# Editing an antibody against RecX

Our target is the regulatory protein RecX from a Crocinitomicaceae bacterium.

Target sequence (residues cited without a prefix): MEWKEKIRHWCARCERSRSETKSKLNSLIASPREADEFLEILEKEGFINEERFMRAFIHDHFKLKNWGPRKLYHALLKKGCESHQIEENLALITPKEVRNALNQTIALRFTLYPDEHKTHRERLIRYLQNRGYTLDNILSALSRL

Starting antibody Fv (heavy chain H:, light chain L:, each numbered sequentially): VH: QVQLVQSGAEVKKPGSSVKVSCKASGGSVRDLIISWVRQAPGQGLEWMGWILPEFGLTNYAQKFQGRVIITADESSNTAYMELNSLKSEDTAVYYCAKLESEESARPYLEPSYYFAIWGQGTMVTVSS VL: DIVLTQTPLSLPVSLGDQASISCRSSQSLDGFLGSNGPHWYLQKPGQSPKLLIYKVSKRFSGVPDRFSGSGSGTDFTLKISRVEAEDLGVYFCSQGNLETPFTFGAGTKLELK

Modelled complex:
């Protein structure tokens, strides 16, 4: 009874993935079967929604932190989201939005390492790939410098 | 249209090196992505590496890492593949090829590349 | 590395026959990692390979419409509706991009019976 109210309140504070919610339930109760049953109740009641979680995650990391689409993909996989659903949500990001986020990432990088594109190109490319951008987008952005 | 013309056949001894040239025409080598692929007699195709001359960027298949050097010279409009420490199993026809892709409809996806234009091939024979 | 498995390795035909060549990949080629392959090549005796079909089903410039490609996921097919003498040789499939290693199938020899 008390744990049911605790988990609902925890879900209400922010969007939670199904996998994260399962882990939280397992910390509150000993029965994996009972946790799985209550996960379905939480979904039916609307306390968790995987689609809603992915959209919030993308907003927080793409819009606010300029994570590239490949970094978003791998992070959402680690959150237990299904690959097909991740792809559908990432497809909503336009080519222009990706270019703008990449350009902002490059501009911020140059405040620390001016002229890195001339002096340490491979390091810059590797950094941008680690931020989740495709090599094709990176090369296109760097050719315009 | 771009054309790729390779240097002539070579006979080498084990332990030596070979440097095969690939001269571009109909376009600047700077604007191309040049890949090297080899084919041992009676065998299939084996990717060795590529160069993106505009950025001085290379990528080598792990099998050849440390033995292969791919370069490009804009003044001669020529790409090169050098294979060191030759062994008898390096006997093959070596091809250069232009890699091409199409724009992805989804900019977060890395586009696929295909070998659109091939050189005529260079036979390298390694025998003692 | 993505392994491409071609079948058959040898395909004896008579001129005018329909021919079908399979390429199976060890991983899906149409997922998030964006292969968009395979691509198909013909190597005629004594010649370098030539591109026939790219991105599964698109014919390269100058390739006759008797060649067609199809498939999705891990299973792909090259078909020749009516084999001509100039079609004889070894067919290869390939996949790759600039971030991952390029790989080829072992080849399918199209030859007269």
């Amino acid at each position: 009874m008390e744990w049911k109210e605790k988990i609902r309140h925890w879900c209400a504070r922010c969007e939670r993935s199904r996998s994260e919610t399962k882990s939280k339930l397992n910390s509150l109760i000993a029965s994996p079967r009972e946790a799985d049953e209550f996960l379905e109740i939480l979904e039916k009641e609307g306390f968790i929604n995987e689609e809603r979680f992915m959209r919030a995650f993308i907003h927080d990391h793409f819009k606010l932190k300029n994570w590239g689409p490949r970094k978003l993909y791998h992070a959402l996989l680690k959150k237990g989201c299904e690959s097909h659903q991740i792809e559908e949500n990432l497809a909503l990001i336009t080519p222009k939005e990706v270019r703008n986020a990449l350009n902002q990432t490059i501009a911020l990088r140059f405040t620390l390492y001016p002229d890195e594109h001339k002096t340490h190109r491979e390091r810059l490319i590797r950094y941008l790939q680690n931020r989740g951008y495709t090599l094709d987008n990176i090369l296109s952005a760097l050719s315009r410098l | 249209q771009v054309q790729l013309v390779q240097s002539g056949a070579e006979v080498k001894k084990p332990g030596s090196s070979v440097k095969v040239s690939c001269k571009a025409s109909g376009g600047s080598v700077r604007d191309l992505i040049i890949s090297w692929v080899r084919q041992a007699p009676g065998q299939g195709l084996e990717w060795m590496g590529w160069i993106l001359p505009e950025f001085g960027l290379t990528n080598y298949a792990q099998k050849f890492q440390g033995r292969v050097i791919i370069t490009a010279d804009e003044s001669s409009n020529t790409a090169y593949m050098e294979l060191n420490s030759l062994k008898s199993e390096d006997t093959a026809v070596y091809y250069c090829a232009k890699l091409e892709s199409e724009e992805s409809a989804r900019p977060y996806l890395e586009p696929s590349y295909y070998f659109a234009i091939w050189g005529q091939g260079t036979m390298v024979t390694v025998s003692s | 590395d993505i392994v491409l498995t071609q079948t058959p390795l040898s395909l004896p035909v008579s001129l005018g026959d329909q021919a079908s060549i399979s390429c199976r990949s060890s991983q899906s080629l149409d997922g998030f990692l964006g292969s968009n392959g395979p691509h198909w090549y013909l190597q005629k005796p004594g010649q370098s390979p030539k591109l026939l079909i790219y991105k599964v089903s698109k014919r390269f410039s100058g390739v006759p419409d008797r060649f067609s490609g199809s498939g999705s996921g891990t299973d792909f097919t090259l078909k020749i509706s009516r084999v001509e003498a100039e079609d004889l040789g070894v067919y290869f499939c390939s996949q790759g991009n600039l971030e991952t290693p390029f790989t080829f199938g072992a080849g399918t020899k199209l030859e007269l019976k």

Every structure and outcome we discuss is a computed prediction, not an experimental measurement.

## L: glutamate 99 to aspartate

Against RecX, our first candidate is predicted to bind about as well as the starting design, which remains our baseline. In CDR-L3, L:Glu99 forms a salt bridge with Arg70, hydrogen-bonds to Gln129 and the Leu135 backbone, and rests against Leu135. The shorter aspartate lets go of Leu135 but keeps Arg70 and Gln129, suggesting that charge matters more here than reach.

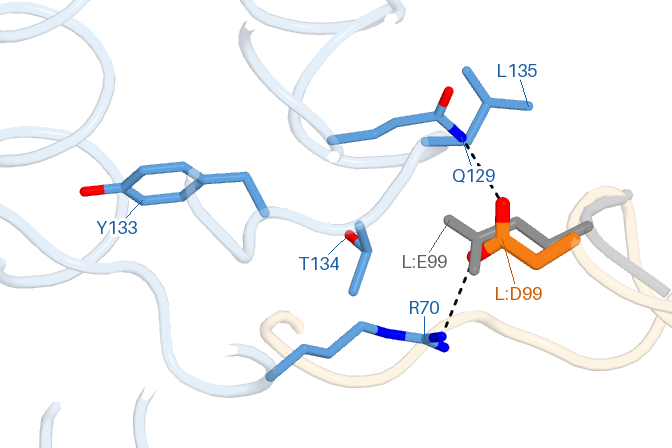
L: glutamate 99 to aspartate near Arg70, Gln129 and Leu135, with the old side chain gray, the new one orange and target residues blue. Each close-up shows one of several predicted models, with close polar atoms joined by dashes; the text goes by what most predictions agree on, which may be fewer bonds.

## L: phenylalanine 32 to leucine

By the model's reckoning, this variant matches the baseline, which stays. L:Phe32, in CDR-L1, lies against Arg70, Tyr73 and Glu87, with a backbone hydrogen bond to Glu87. Leucine retains only Tyr73, so nonpolar contact with that ring may be enough.

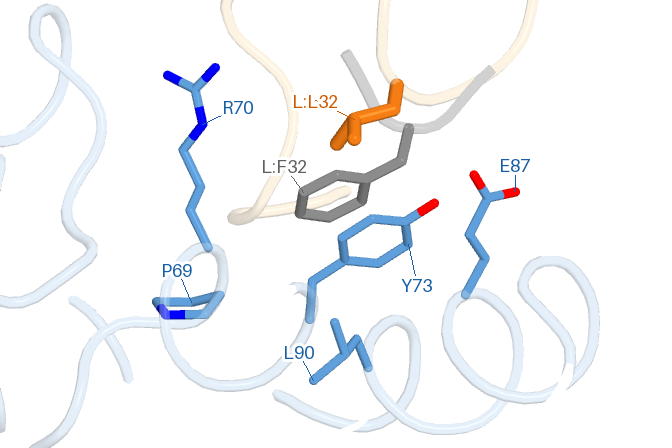
L: phenylalanine 32 to leucine near Arg70, Tyr73 and Glu87.

## H: tyrosine 113 to arginine

For this edit, the predicted binding verdict is favorable, and we have a new baseline. H:Tyr113, in CDR-H3, only grazes Asp136, whereas the positively charged arginine forms a salt bridge with it. That pairing plausibly outweighs the losses elsewhere: H:Tyr108 leaves Ala91, and L:Glu99 drops its hydrogen bond to Gln129.

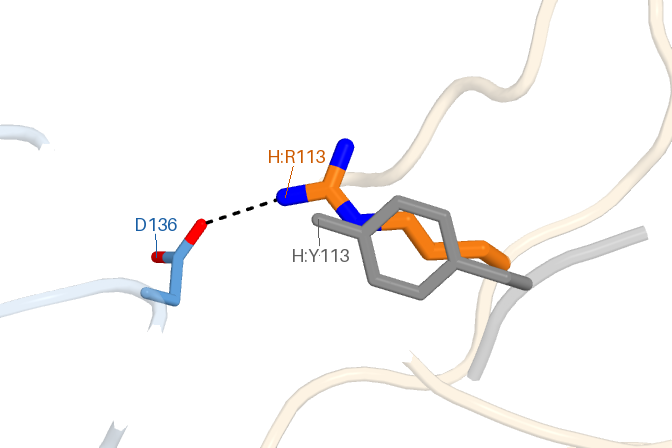
H: tyrosine 113 to arginine beside Asp136.

## H: leucine 109 to glutamine

This edit is predicted to benefit binding, and we carry it forward. H:Leu109, also in CDR-H3, just brushes Thr134, and glutamine just brushes both Thr134 and Arg70. An amide may suit these polar neighbors, but such faint contacts don't explain the gain.

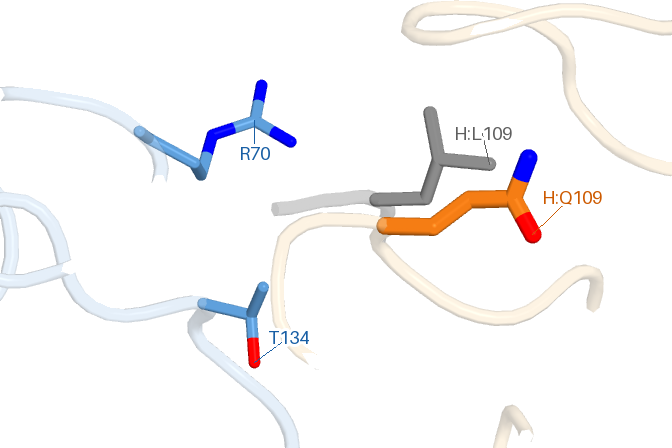
H: leucine 109 to glutamine near Arg70 and Thr134.

## H: glutamate 54 to lysine and H: tyrosine 108 to phenylalanine

This candidate is predicted to bind RecX less well than the baseline, so we keep neither edit. In CDR-H2, H:Lys54 preserves glutamate's backbone hydrogen bond to Arg121. In CDR-H3, H:Phe108 still sits against Pro69 and Leu90 but lacks tyrosine's backbone hydrogen bond to Arg70, while L:Phe32 gains one to Glu87. Removing the hydroxyl may shift the loop, but we can't separate the two edits' effects.

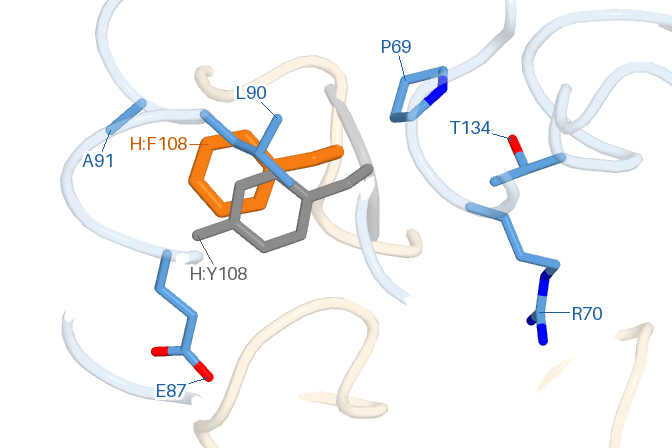
H: tyrosine 108 to phenylalanine near Pro69, Arg70 and Leu90.

## L: leucine 33 to tyrosine

The model rates this variant a stronger binder, and it becomes the baseline. L:Leu33, in CDR-L1, hardly reaches Arg70. Tyrosine is longer, carries a hydroxyl and hydrogen-bonds to His74, a likely source of the gain. CDR-H3 adjusts too: H:Pro107 trades Val98 for Leu90, H:Glu110 settles against Asp136, and H:Tyr108 loses Pro69.

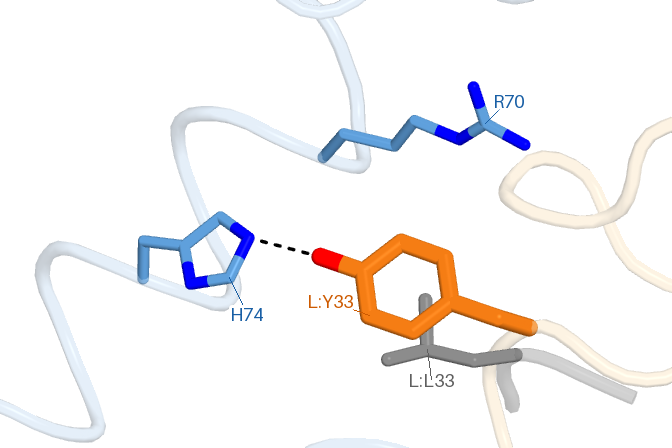
L: leucine 33 to tyrosine near Arg70 and His74.

## H: glutamate 54 to lysine and H: glutamate 110 to glutamine

Looking at this pair, the computed verdict on binding is favorable, and both edits join the baseline. H:Glu110, in CDR-H3, hydrogen-bonds to the backbone of Leu135 and Asp136, but puts a negative charge beside that aspartate. Neutral glutamine keeps those bonds and adds another to Asp136.

H:Lys54 stays against Ser143 but loses the backbone bond to Arg121. Elsewhere, L:Tyr33 gains packing and a backbone hydrogen bond with Arg70, H:Tyr108 recovers Pro69, and L:Leu98 leaves Leu135. Relief of charge repulsion is a plausible explanation, although neither edit is tested alone.

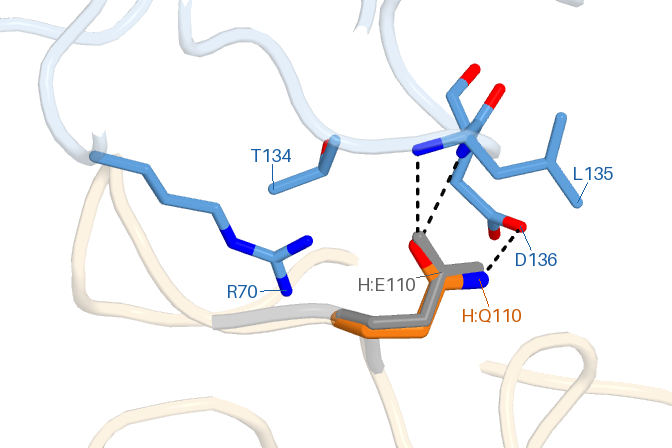
H: glutamate 110 to glutamine near Leu135 and Asp136.

## H: leucine 52 to glutamate

This edit is predicted to be highly detrimental to binding, so the baseline stands. H:Leu52, in CDR-H2, makes a hydrophobic contact with Leu139. Glutamate instead hydrogen-bonds to His9 and forms a salt bridge with Arg13, both outside the original site, while H:Phe55 loses Arg121. A charge probably fits poorly against Leu139, and the antibody shifts to a different pose.

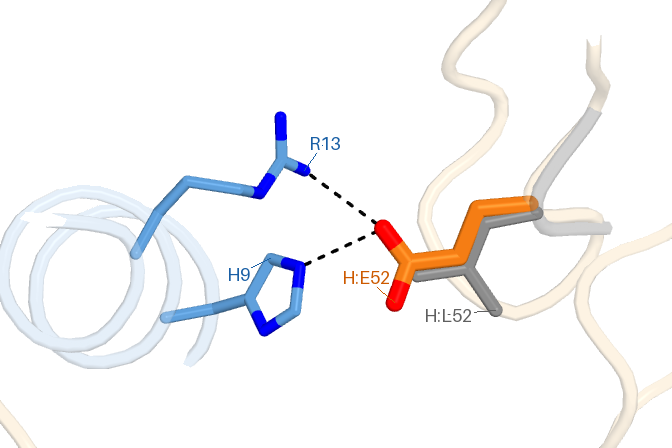
H: leucine 52 to glutamate near His9 and Arg13, with the old binder overlaid on the new pose.

## L: phenylalanine 32 to serine

Against RecX, this candidate is a far worse predicted binder than the baseline, and we set it aside. Serine hydrogen-bonds to Tyr73 and Glu87 and still touches Tyr73, but gives up phenylalanine's packing against Arg70 and Glu87. Since leucine was tolerated on an earlier baseline, we can infer that this spot needs nonpolar bulk, which hydrogen bonds don't replace.

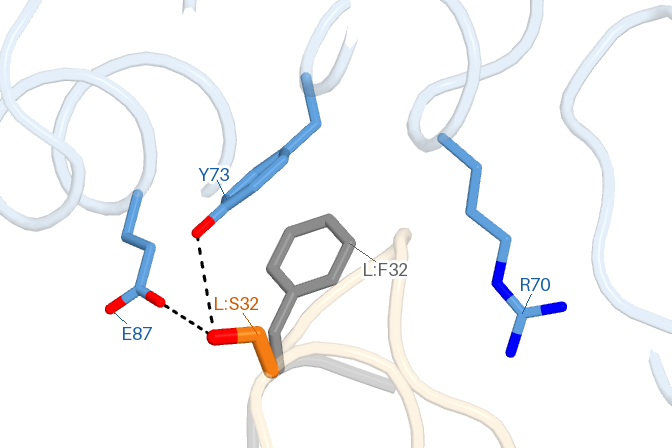
L: phenylalanine 32 to serine near Arg70, Tyr73 and Glu87.

## H: glutamate 100 to aspartate

By the model's estimate, this variant binds about as well as the baseline, which we retain. Neither acid makes lasting contact with RecX from this CDR-H3 position, so shortening the side chain probably changes little at the interface.

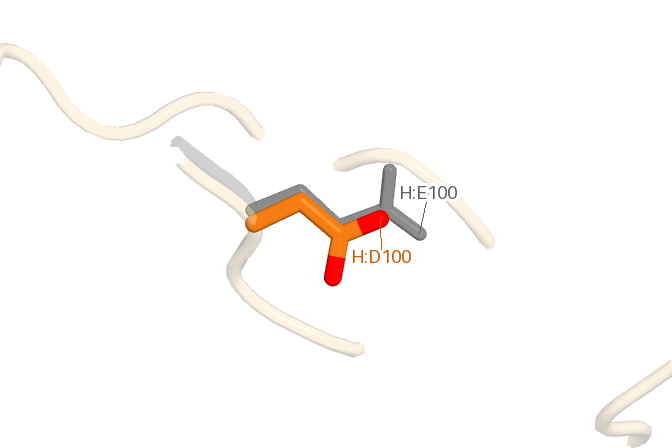
H: glutamate 100 to aspartate, with no target residue close enough to draw.

## H: glutamate 103 to tyrosine and H: proline 107 to tryptophan

For these CDR-H3 edits, the predicted binding verdict is strongly unfavorable, and both are dropped. H:Glu103 forms a salt bridge with Arg99, while tyrosine finds no steady partner. H:Pro107 nestles against Pro69 and Leu90. Tryptophan keeps Pro69, spreads over Ile93, Pro95 and Val98, and hydrogen-bonds to the Ile93 backbone, but leaves Leu90.

Next door, H:Tyr108 loses Glu87, Leu90 and its backbone bond to Arg70. The broken salt bridge, the disturbed loop or both could be responsible.

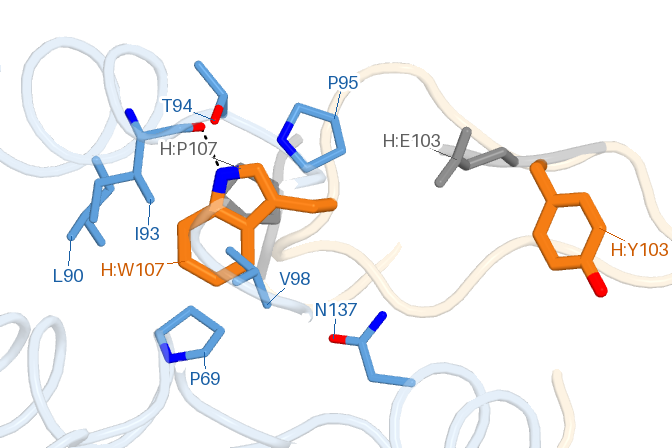
H: proline 107 to tryptophan and H: glutamate 103 to tyrosine, with Pro69, Leu90, Ile93, Pro95 and Val98 drawn.

## H: isoleucine 33 to valine

This edit is likely neutral for binding, according to the model, and the baseline is unchanged. Neither residue holds a contact with RecX from this CDR-H1 position. H:Leu52 does slip off Leu139, apparently at little cost.

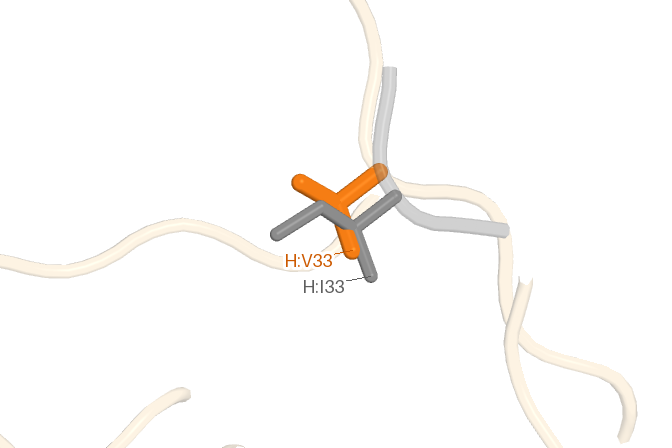
H: isoleucine 33 to valine, with no target residue near enough to show.

## H: proline 111 to glycine and L: phenylalanine 32 to isoleucine

This candidate is predicted to bind the target more weakly than the baseline, so we move on without it. H:Pro111, in CDR-H3, leans on Asp136, where glycine makes a backbone hydrogen bond instead. L:Ile32 keeps Arg70 and Tyr73 but loses Glu87, and L:Tyr33 loses its backbone bond to Arg70. Glycine may loosen the loop, or branched isoleucine may fit less well than leucine did; the pair can't tell us which.

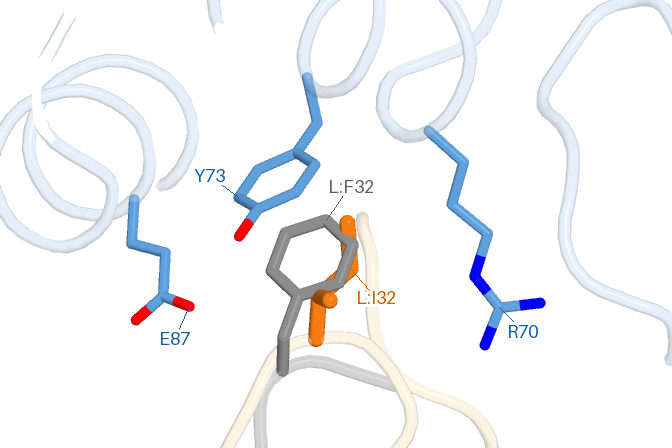
L: phenylalanine 32 to isoleucine near Arg70, Tyr73 and Glu87.

## H: proline 107 to isoleucine

The model makes this variant a weaker binder, and we keep proline. Like tryptophan, isoleucine holds Pro69 and reaches Ile93, Pro95 and Val98 while abandoning Leu90. H:Tyr108 gains a hydrogen bond to Glu87, but L:Tyr33 loses its backbone bond to Arg70. Proline's compact, rigid ring may shape the loop in a way that broader hydrophobic contact can't make up for.

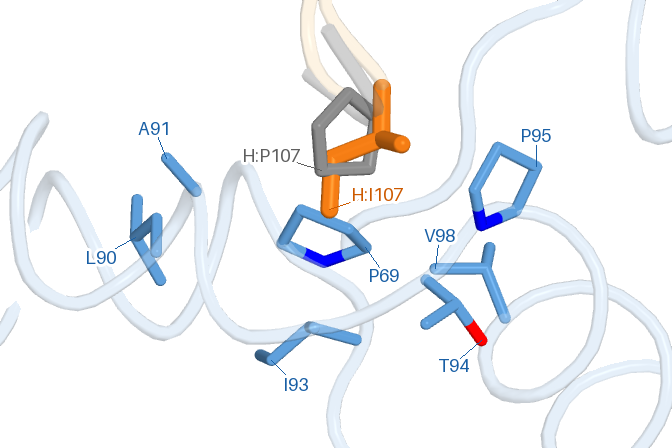
H: proline 107 to isoleucine near Pro69, Leu90, Ile93, Pro95 and Val98.

## L: glutamate 99 to lysine

Here the computed binding verdict is strongly unfavorable, and the baseline holds. Lysine still rests on Leu135 but loses both the hydrogen bond to its backbone and the Arg70 salt bridge. H:Gln110 also loses some of its hold on Asp136. Aspartate was tolerated and lysine isn't, which suggests that Arg70 needs a negative partner here.

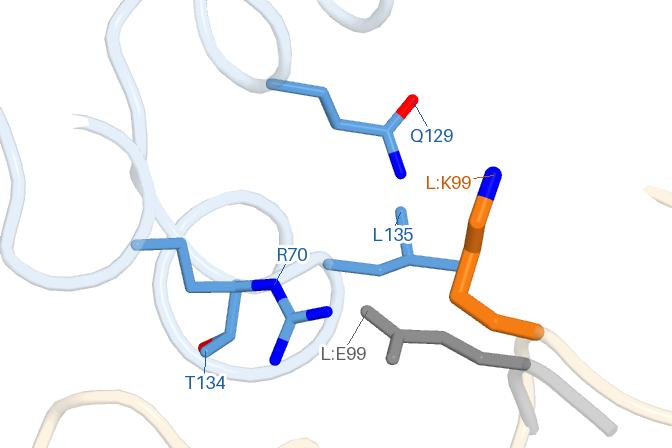
L: glutamate 99 to lysine near Arg70, Gln129 and Leu135.

## The resulting design

The best design overall is our seventh candidate, predicted to bind far better than the start, with a confidently modelled interface. Its heavy chain carries glutamate 54 to lysine, leucine 109 to glutamine, glutamate 110 to glutamine and tyrosine 113 to arginine. Its light chain carries leucine 33 to tyrosine.

Final sequence: VH: QVQLVQSGAEVKKPGSSVKVSCKASGGSVRDLIISWVRQAPGQGLEWMGWILPKFGLTNYAQKFQGRVIITADESSNTAYMELNSLKSEDTAVYYCAKLESEESARPYQQPSRYFAIWGQGTMVTVSS VL: DIVLTQTPLSLPVSLGDQASISCRSSQSLDGFYGSNGPHWYLQKPGQSPKLLIYKVSKRFSGVPDRFSGSGSGTDFTLKISRVEAEDLGVYFCSQGNLETPFTFGAGTKLELK

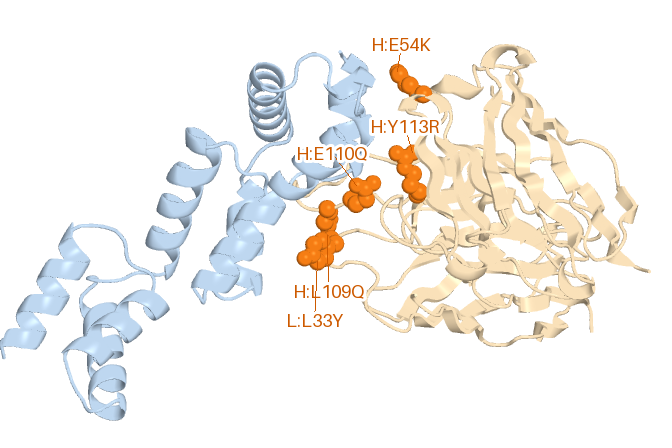
The final complex, with RecX pale blue, the antibody pale orange and side chains that differ from the start as orange spheres.

## What RecX wants from a binder

The predictions favor complementary charges on the target's helices: an acid at L:99 facing Arg70, and arginine at H:113 facing Asp136. Neutral glutamine at H:110 and the H:Glu103 bridge to Arg99 fit that picture, although both were tested only in paired edits.

They also favor a large nonpolar residue at L:32 against Tyr73, tyrosine at L:33 reaching His74, and proline at H:107 with H:Tyr108 over Pro69 and Leu90. Glutamine is preferred to leucine at H:109, for unclear reasons. H:Leu52 and H:Phe55 cover the hydrophobic patch around Leu139, though H:Phe55 itself is never varied.

The models argue against a positive charge at L:99, an acid at H:52, a small polar residue at L:32 and bulky replacements for H:Pro107. New contacts can come with weaker predicted binding, so weigh them against what an edit takes away.